# Reshaping an antibody interface for translation initiation factor IF-1

How does an antibody grip a surface where oily, polar and charged side chains lie side by side? That is the problem posed by this site on IF-1, a small bacterial protein that helps initiate translation. Its strands and adjoining loops present leucine, isoleucine and methionine among arginines, threonines and amides, and any polar group that a binder covers needs compensation for the water it loses.

The target sequence is: MADTEKLKMLGKIVEVLQGGNFRVQLENGITIMSHVSGKMRVNKINILPGDTVDVELSPYDLTRGRITYRHRDN

The starting antibody Fv is: VH: QVQLVQSGAEVKKPGASVKVSCKASGYTITHYILHWVRQAPGQGLEWMGRIIPGLDVTKYAPRLQDRVTMTRDTSTSTVYMELSSLRSEDTAVYYCARADLMSLDYWGQGTTVTVSS VL: DVVMTQSPLSLPVTLGQPASISCKSSQSLLSEGGMILLNWFQQRPGQSPRRLIYWASNRASGVPDRFSGSGSGTDFTLKISRVEAEDVGVYYCMQSLQEPYTFGQGTRLEIK

Co-folded model of the target and the binder:
């Protein structure tokens, strides 16, 4: 079950990359490439450096993340 | 300014183990994933595995997973790769390389391991 | 495992002329985030590999603009617009879509 197997972590946007991808520093310090979820892309959520985001990682691929939420209040 | 400096060349007999170090400077090792890649003489490149030093989590190439171990010492900014039960086909140059952007952006200078009887 | 196949394996080139190296993957390298996870490396004689291209077409910092990458799906090309003496070496493509990461066999570029 994909959702029950996903890890969720807080991260901070370090750098905006091309194509809806971001360099994200996770709360554990690790920097990974992450892409925005389809839901956030459809809703045109704008993400900037310094934003705090929720990042979803597969336990089978801890090298990439998916951004699922942008926090507006720090 | 990012540098990965590896330990010196090693000569080993079949059946022995080798442990290669990779010391990082110019960045915090717990912030980036580090990979090991080897190259047999006159041959191409073979991915051996990677470690996520911030989590101390590893994944190894299936062909090597019963013989390879990757560890780290965050206090010395150093990652280690140990290969056991050495065979002559393990003769190679061993590289550590840092991951960024799902790519390998900085490489160590390489460590030659020679396995001979 | 994703199989990466390069051609040619040996590429003699006249100085100042263009060079082109092909890399084919056994499956699409398009990631969930929409980027193509194909990398190119240069290994000069006696040196460690050096990154040239990431995401199929993005030139790494410090890489001369005579190097360019292109391609999509399973077919990729590295081009050198005007070969210089310092370009001698072996060129590898690598996929980073899934572990184990896999490399092409390498293309040896030589000045004839």
């Amino acid at each position: 079950m994909a959702d029950t197997e996903k890890l969720k972590m807080l991260g901070k946007i370090v750098e905006v990359l091309q194509g809806g991808n971001f360099r994200v520093q996770l709360e554990n310090g690790i920097t990974i490439m992450s892409h925005v979820s389809g839901k956030m892309r459809v809703n045109k959520i704008n993400i900037l450096p310094g934003d705090t985001v929720d990042v979803e990682l597969s336990p089978y691929d801890l090298t990439r993340g998916r951004i699922t939420y942008r926090h507006r209040d720090n | 300014q990012v540098q990965l400096v590896q330990s010196g060349a090693e000569v080993k007999k079949p059946g022995a183990s080798v442990k290669v170090s990779c010391k990082a400077s110019g960045y915090t090792i717990t912030h980036y994933i580090l990979h090991w890649v080897r190259q047999a003489p006159g041959q191409g490149l073979e991915w051996m595995g990677r470690i996520i030093p911030g989590l101390d989590v590893t994944k190894y190439a299936p062909r090597l997973q019963d013989r390879v171990t990757m560890t780290r010492d965050t206090s010395t900014s150093t990652v280690y790769m140990e290969l056991s039960s050495l065979r002559s086909e393990d003769t190679a140059v061993y590289y550590c390389a840092r991951a960024d952007l799902m790519s390998l952006d900085y490489w160590g200078q390489g460590t030659t391991v020679t396995v001979s009887s | 495992d994703v199989v990466m196949t390069q051609s040619p394996l040996s590429l003699p080139v006249t100085l100042g002329q263009p060079a082109s190296i092909s890399c084919k993957s056994s499956q699409s390298l398009l990631s969930e985030g929409g980027m193509i996870l194909l990398n190119w490396f240069q290994q000069r004689p006696g040196q460690s590999p050096r990154r040239l291209i990431y995401w199929a077409s993005n030139r790494a910092s410090g890489v001369p603009d005579r190097f360019s990458g292109s391609g999509s799906g399973t077919d990729f090309t590295l081009k050198i617009s005007r070969v210089e003496a310092e370009d001698v070496g072996v060129y590898y493509c690598m996929q980073s879509l899934q572990e184990p990461y896999t490399f092409g066999q390498g293309t040896r570029l030589e000045i004839k």

All structures and binding outcomes here are computational estimates, and none has been measured. Residues are numbered sequentially along each chain, not by an antibody scheme, and antibody residues are marked VH or VL. Each candidate is made from, and compared with, the current lead, which at first is the starting Fv.

## VL p.Gly33Val

VL Gly33, in CDR-L1, hydrogen-bonds through its backbone to target Asn21. In the prediction, VL p.Gly33Val weakens binding to the target.

No reliable bound arrangement emerges. Glycine fits tight spaces and backbone angles that a branched valine cannot, which may matter in this loop. The starting Fv remains the current lead.

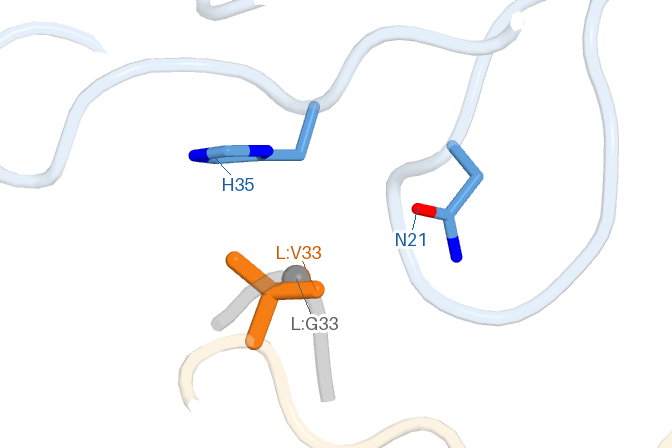
VL p.Gly33Val near target Asn21 and His35, with the old side chain in gray, the new one in orange and target residues in blue. Throughout, dashed lines are the polar contacts of just the one model drawn; the discussion ignores those that don't recur across predictions.

## VH p.Ile52Arg

VH Ile52, in CDR-H2, rests against target Ile30 and Leu62. Introducing VH p.Ile52Arg is expected to lower binding to the target.

The candidate cannot be placed with confidence. A plausible cause is the cost of bringing a charge against two nonpolar side chains. Isoleucine stays.

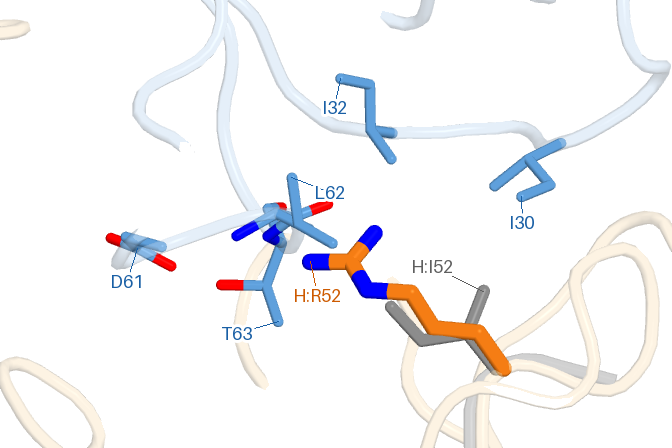
VH p.Ile52Arg laid onto the current lead's pose, with target Ile30, Ile32, Asp61, Leu62 and Thr63.

## VH p.Ile33Val + VH p.Leu55Arg + VL p.Asn58Gln

VH Ile33 in CDR-H1 contacts target Thr63, VH Leu55 in CDR-H2 contacts target Asn28, and VL Asn58 in CDR-L2 grazes target Gln18. It would seem that these three substitutions leave predicted affinity for the target lower.

The new contacts are uncertain. The smaller valine could loosen packing, or the arginine could sit poorly, but no single substitution can be blamed. None is kept.

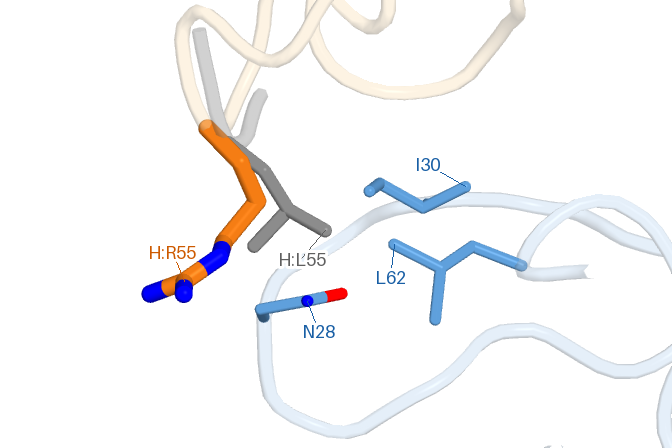
VH p.Leu55Arg superimposed on the current lead's pose, with target Asn28, Ile30 and Leu62.

## VL p.Ser31Asp

VL Ser31, in CDR-L1, makes only marginal contact with target Arg64. Variant VL p.Ser31Asp is predicted to be affinity-enhancing.

The aspartate forms a salt bridge with that arginine. Serine already lies near the positive charge, so a short acidic side chain probably supplies a partner with little rearrangement. This candidate becomes the current lead.

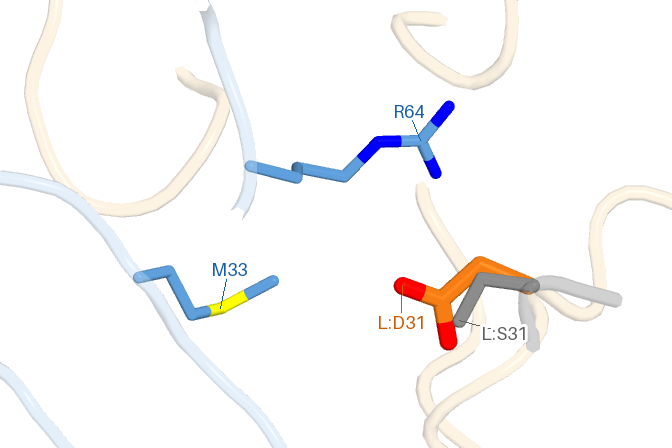
VL p.Ser31Asp with target Met33 and Arg64.

## VH p.Asp100Trp

VH Asp100, in CDR-H3, forms a salt bridge with target Arg23. VH p.Asp100Trp greatly weakens computed binding to the target.

No dependable pose results. Tryptophan cannot form the salt bridge and needs much more room, so lost charge and added bulk may both contribute. Aspartate stays.

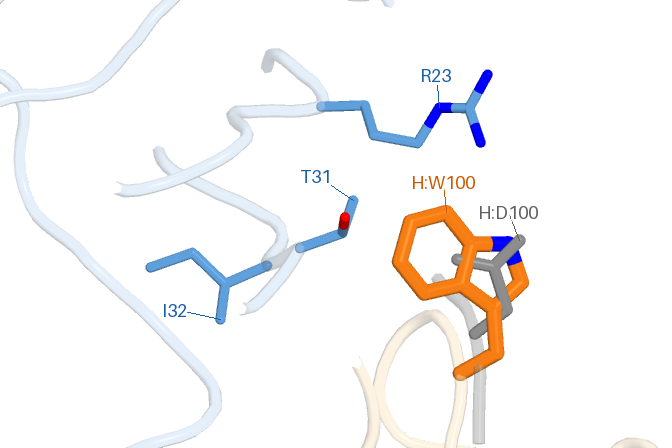
VH p.Asp100Trp with target Arg23, Thr31 and Ile32.

## VH p.Thr30Ser + VH p.Ile33Asn + VH p.Asp100Asn

In CDR-H1, VH Thr30 brushes target Ile30 and VH Ile33 lies against target Thr63, while VH Asp100 pairs with target Arg23. Introducing the three substitutions is expected to lower binding sharply.

The bound geometry is unresolved. Asparagine keeps aspartate's size without its charge, again suggesting that the salt bridge matters, although the other substitutions could share responsibility. The current lead stands.

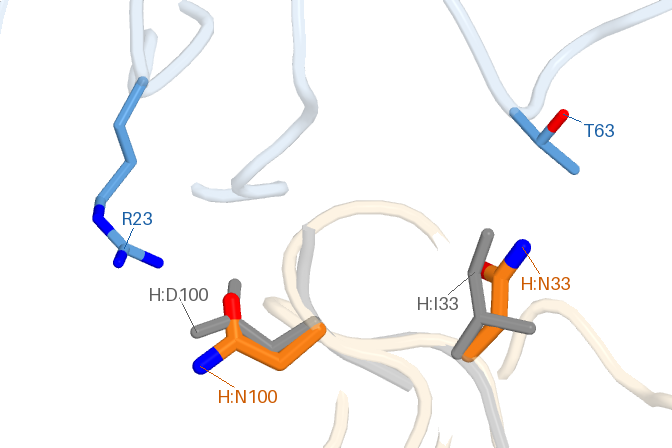
VH p.Ile33Asn + VH p.Asp100Asn laid onto the current lead's pose, with target Arg23 and Thr63.

## VH p.Tyr32Ala

VH Tyr32, in CDR-H1, leans on target Thr31. It would seem that VH p.Tyr32Ala leaves predicted affinity about where it was.

Alanine makes no consistent target contact, while VH Val57 gains one with target Leu62. Either the ring contributes little or the new contact offsets its loss. The substitution is not carried forward.

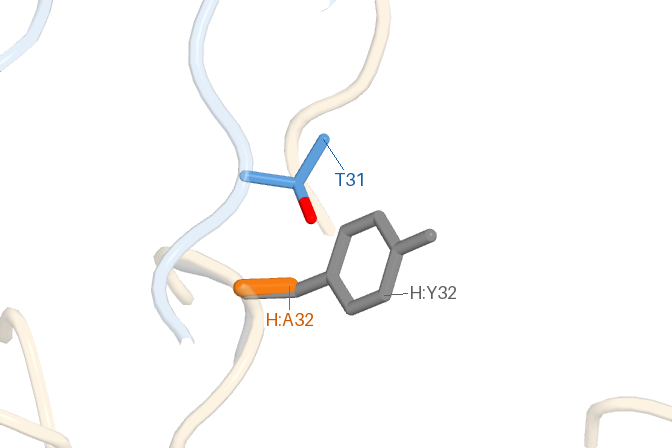
VH p.Tyr32Ala with target Thr31.

## VL p.Leu37Phe

VL Leu37, in CDR-L1, only just reaches target Met33 and Arg64. Variant VL p.Leu37Phe is computed to be affinity-enhancing.

Phenylalanine packs against both, probably because its larger, flat ring fills spare room and suits methionine and arginine as neighbours. VL Met35 also gains contact with target Met33, although VH Leu101 loses target Leu17 and VH Met102 loses target Met33. This candidate becomes the current lead.

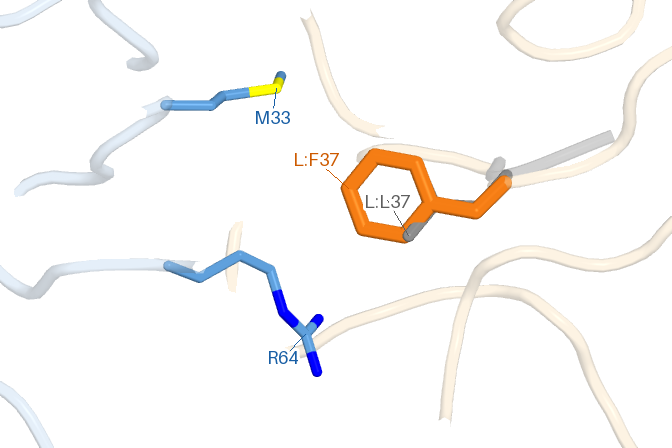
VL p.Leu37Phe with target Met33 and Arg64.

## VH p.Ile33Phe

VH Ile33 sits against Thr63 in a target loop. VH p.Ile33Phe strengthens predicted binding to the target.

The ring keeps that contact and extends to target Leu62, while VH Leu101 regains target Leu17 and adds target Met33. Broader nonpolar coverage is the likely benefit. The earlier valine and asparagine candidates fit a preference for a large side chain here, though neither isolates it. Phenylalanine joins the current lead.

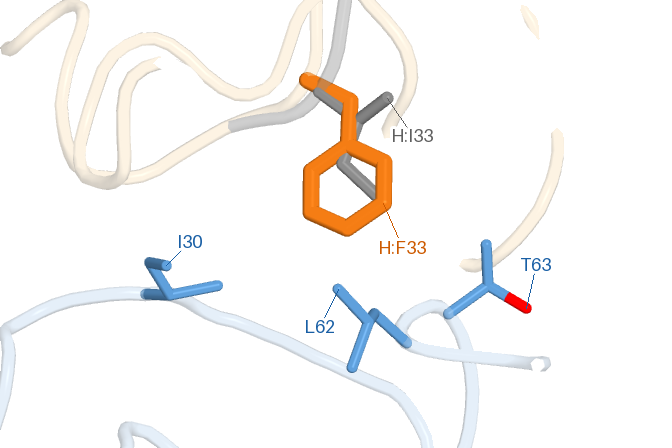
VH p.Ile33Phe with target Ile30, Leu62 and Thr63.

## VH p.Met102Leu

VH Met102, in CDR-H3, nestles against target Thr63 and Arg64. Introducing VH p.Met102Leu is expected to lower binding substantially.

The model settles on no trustworthy pose. Both residues are hydrophobic and similar in size, so shape is the likely issue: flexible, unbranched methionine may fit where forked leucine cannot. Methionine stays.

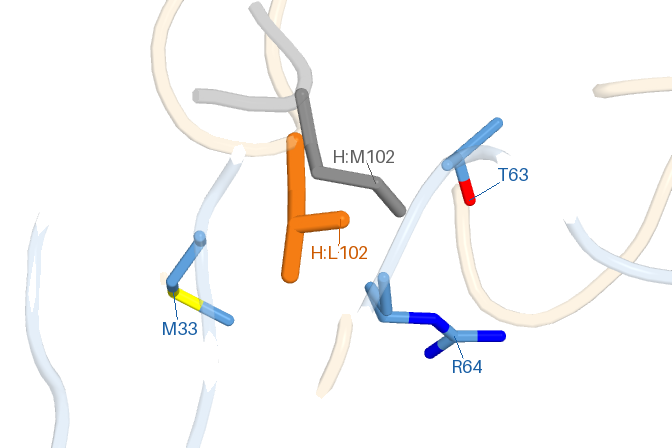
VH p.Met102Leu with target Met33, Thr63 and Arg64.

## VH p.His31Thr + VH p.Tyr32His + VH p.Ala99Leu

VH His31, in CDR-H1, contacts target Gly29 and shares a backbone-to-backbone hydrogen bond with target Thr31. VH Tyr32 now only skims target Arg23 and Thr31, and VH Ala99 in CDR-H3 has no stable target contact. It would seem that the three substitutions leave modelled affinity higher.

VH Thr31 keeps the backbone bond but gives up the packing, VH His32 makes the same faint contacts as tyrosine, and VH Leu99 just reaches target Thr63. These contacts do not explain the gain, and no substitution can be credited alone. All three enter the current lead.

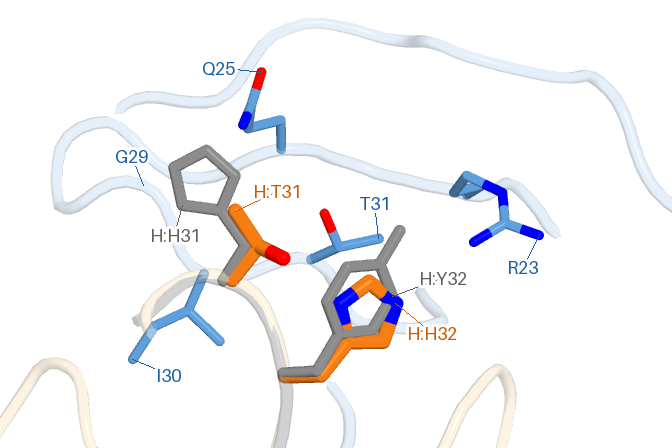
VH p.His31Thr + VH p.Tyr32His with target Arg23, Gln25, Gly29, Ile30 and Thr31.

## VH p.Leu55Ala + VH p.Leu99Tyr + VL p.Gly33Ser

VH Leu55 now rests on target Ile30, VH Leu99 grazes target Thr63, and the VL Gly33 backbone bonds to target Asn21. The combined variant is predicted to be strongly affinity-lowering.

VH Ala55 scarcely reaches target Ile30, VH Tyr99 packs against target Thr63, and VL Ser33 hydrogen-bonds to target Asn21. VH Ile52 gains contact with target Ile30, and VH Met102 trades target Thr63 for Met33. Meanwhile, VL Met35 loses target Asn21 and VL Leu97 loses its backbone bond to target Arg64.

Tyrosine may displace VH Met102, but the shortened leucine or the replaced glycine could matter as much. None of the three is kept.

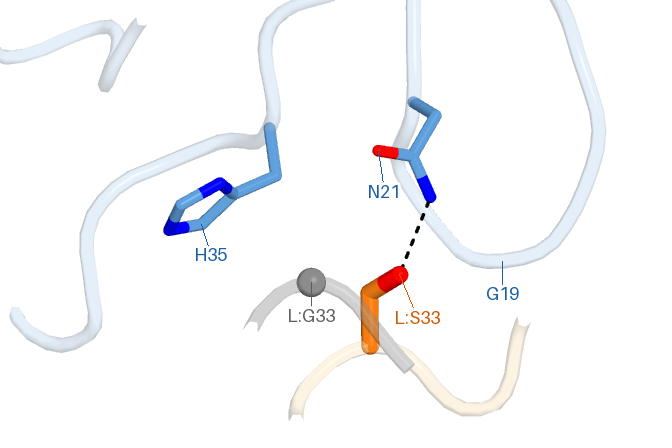
VL p.Gly33Ser with target Gly19, Asn21 and His35.

## VL p.Tyr101Met

VL Tyr101, in CDR-L3, lightly touches target Thr63. VL p.Tyr101Met leaves computed binding essentially unchanged.

Methionine has no persistent target contact, suggesting that the original touch contributes little. The current lead retains tyrosine.

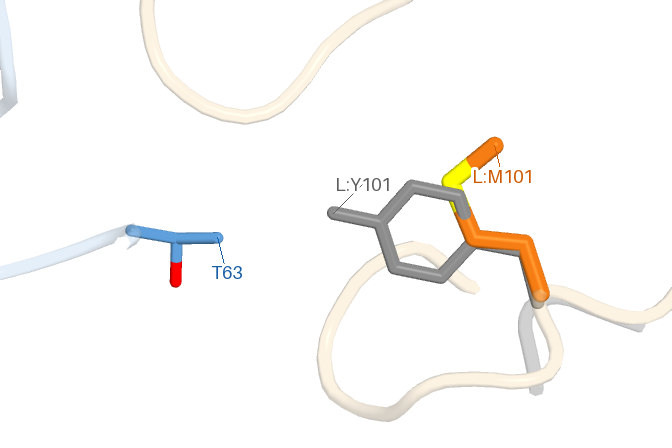
VL p.Tyr101Met with target Thr63.

## VH p.Thr31Tyr

The backbone of VH Thr31 hydrogen-bonds to that of target Thr31. Introducing VH p.Thr31Tyr is expected to lower binding to the target.

Tyrosine preserves the bond and adds packing against target Gly29, while VH Ile52 gains target Ile30. The contacts leave the decline unexplained, a reminder that more touching need not mean a better design. Threonine stays.

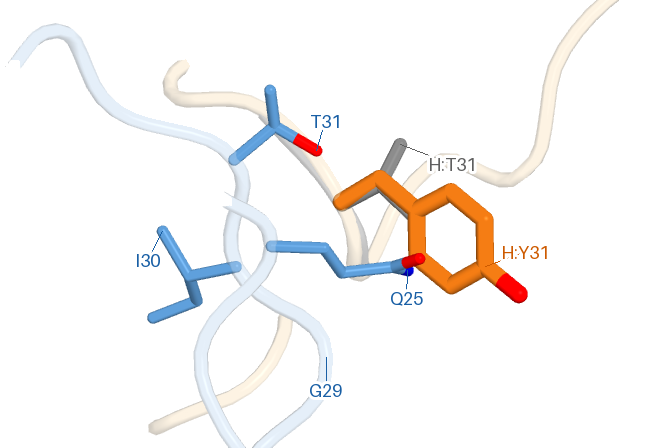
VH p.Thr31Tyr with target Gln25, Gly29, Ile30 and Thr31.

## VL p.Asp31Leu

VL Asp31 forms a salt bridge with target Arg64. It would seem that VL p.Asp31Leu leaves predicted affinity much lower.

Leucine lies against the arginine but cannot balance its charge. Since aspartate outperforms both serine and leucine in single substitutions, charge pairing is the likely advantage. Aspartate stays.

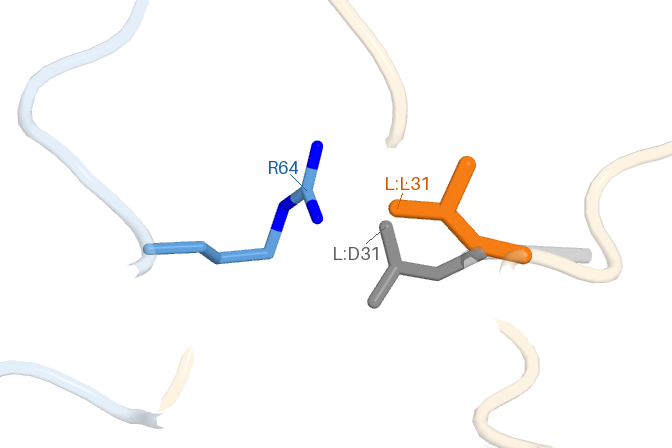
VL p.Asp31Leu with target Arg64.

## VH p.Thr30Gln

VH Thr30 makes glancing contact with target Gly29 and Ile30. Variant VH p.Thr30Gln is modelled as roughly affinity-preserving.

Glutamine touches the same residues just as lightly, and VH Ile52 gains contact with target Ile30. The position probably lies too near the rim for this change to matter. The substitution is not adopted.

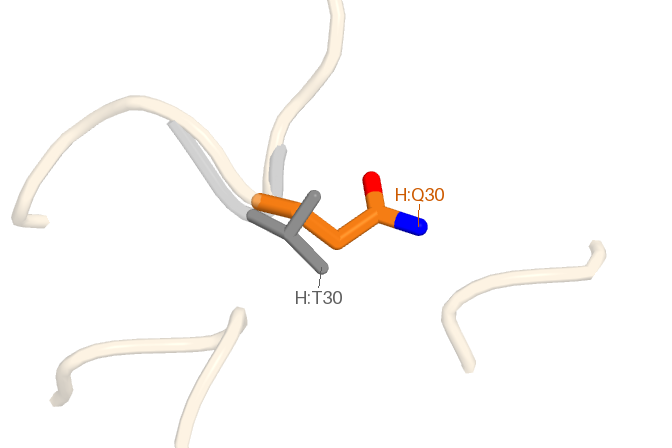
VH p.Thr30Gln, with no target residue close enough to be drawn.

## The resulting design

The best design overall is: VH: QVQLVQSGAEVKKPGASVKVSCKASGYTITTHFLHWVRQAPGQGLEWMGRIIPGLDVTKYAPRLQDRVTMTRDTSTSTVYMELSSLRSEDTAVYYCARLDLMSLDYWGQGTTVTVSS VL: DVVMTQSPLSLPVTLGQPASISCKSSQSLLDEGGMIFLNWFQQRPGQSPRRLIYWASNRASGVPDRFSGSGSGTDFTLKISRVEAEDVGVYYCMQSLQEPYTFGQGTRLEIK

It carries VH p.His31Thr + VH p.Tyr32His + VH p.Ile33Phe + VH p.Ala99Leu + VL p.Ser31Asp + VL p.Leu37Phe. Its interface is confidently modelled, and its predicted binding is far better than that of the starting Fv.

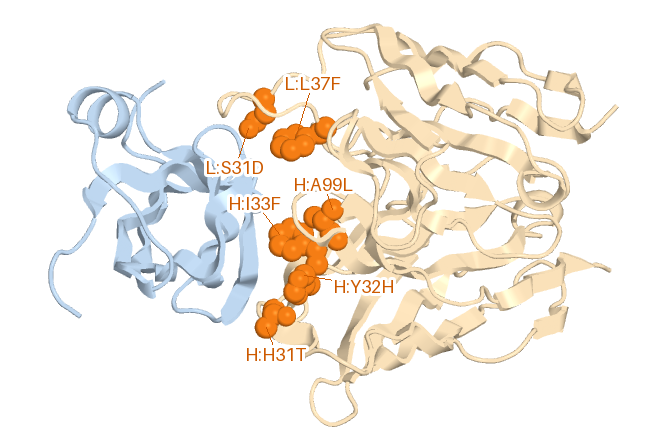
The whole final complex, with the target in pale blue, the binder in pale orange and side chains that differ from the start as orange spheres.

## What IF-1 wants from a binder

The predictions favor an acidic partner for both target arginines at this site: VH Asp100 for Arg23 and VL Asp31 for Arg64. They also favor aromatic rings at two positions, with VH Phe33 against target Leu62 and Thr63, and VL Phe37 against target Met33 and Arg64. Beside target Thr63 and Arg64, they prefer the flexible VH Met102.

Further nonpolar side chains complete the modelled interface. VH Ile52 and Leu55 meet target Leu62 and Ile30, while VH Leu101, VL Met35 and VL Trp55, none of them varied, gather around target Met33. The backbones of VH Thr31, VL Gly33 and VL Leu97 hydrogen-bond to target Thr31, Asn21 and Arg64, respectively.

The predictions argue against removing either acidic charge, and against arginine at VH 52, leucine at VH 102, valine at VL 33 or tyrosine at VH 31. VH 30, VH 32 and VL 101 tolerate the single substitutions tried but gain nothing from them. Overall, the favored binder pairs both arginines and fits nonpolar side chains of suitable shape around those pairs.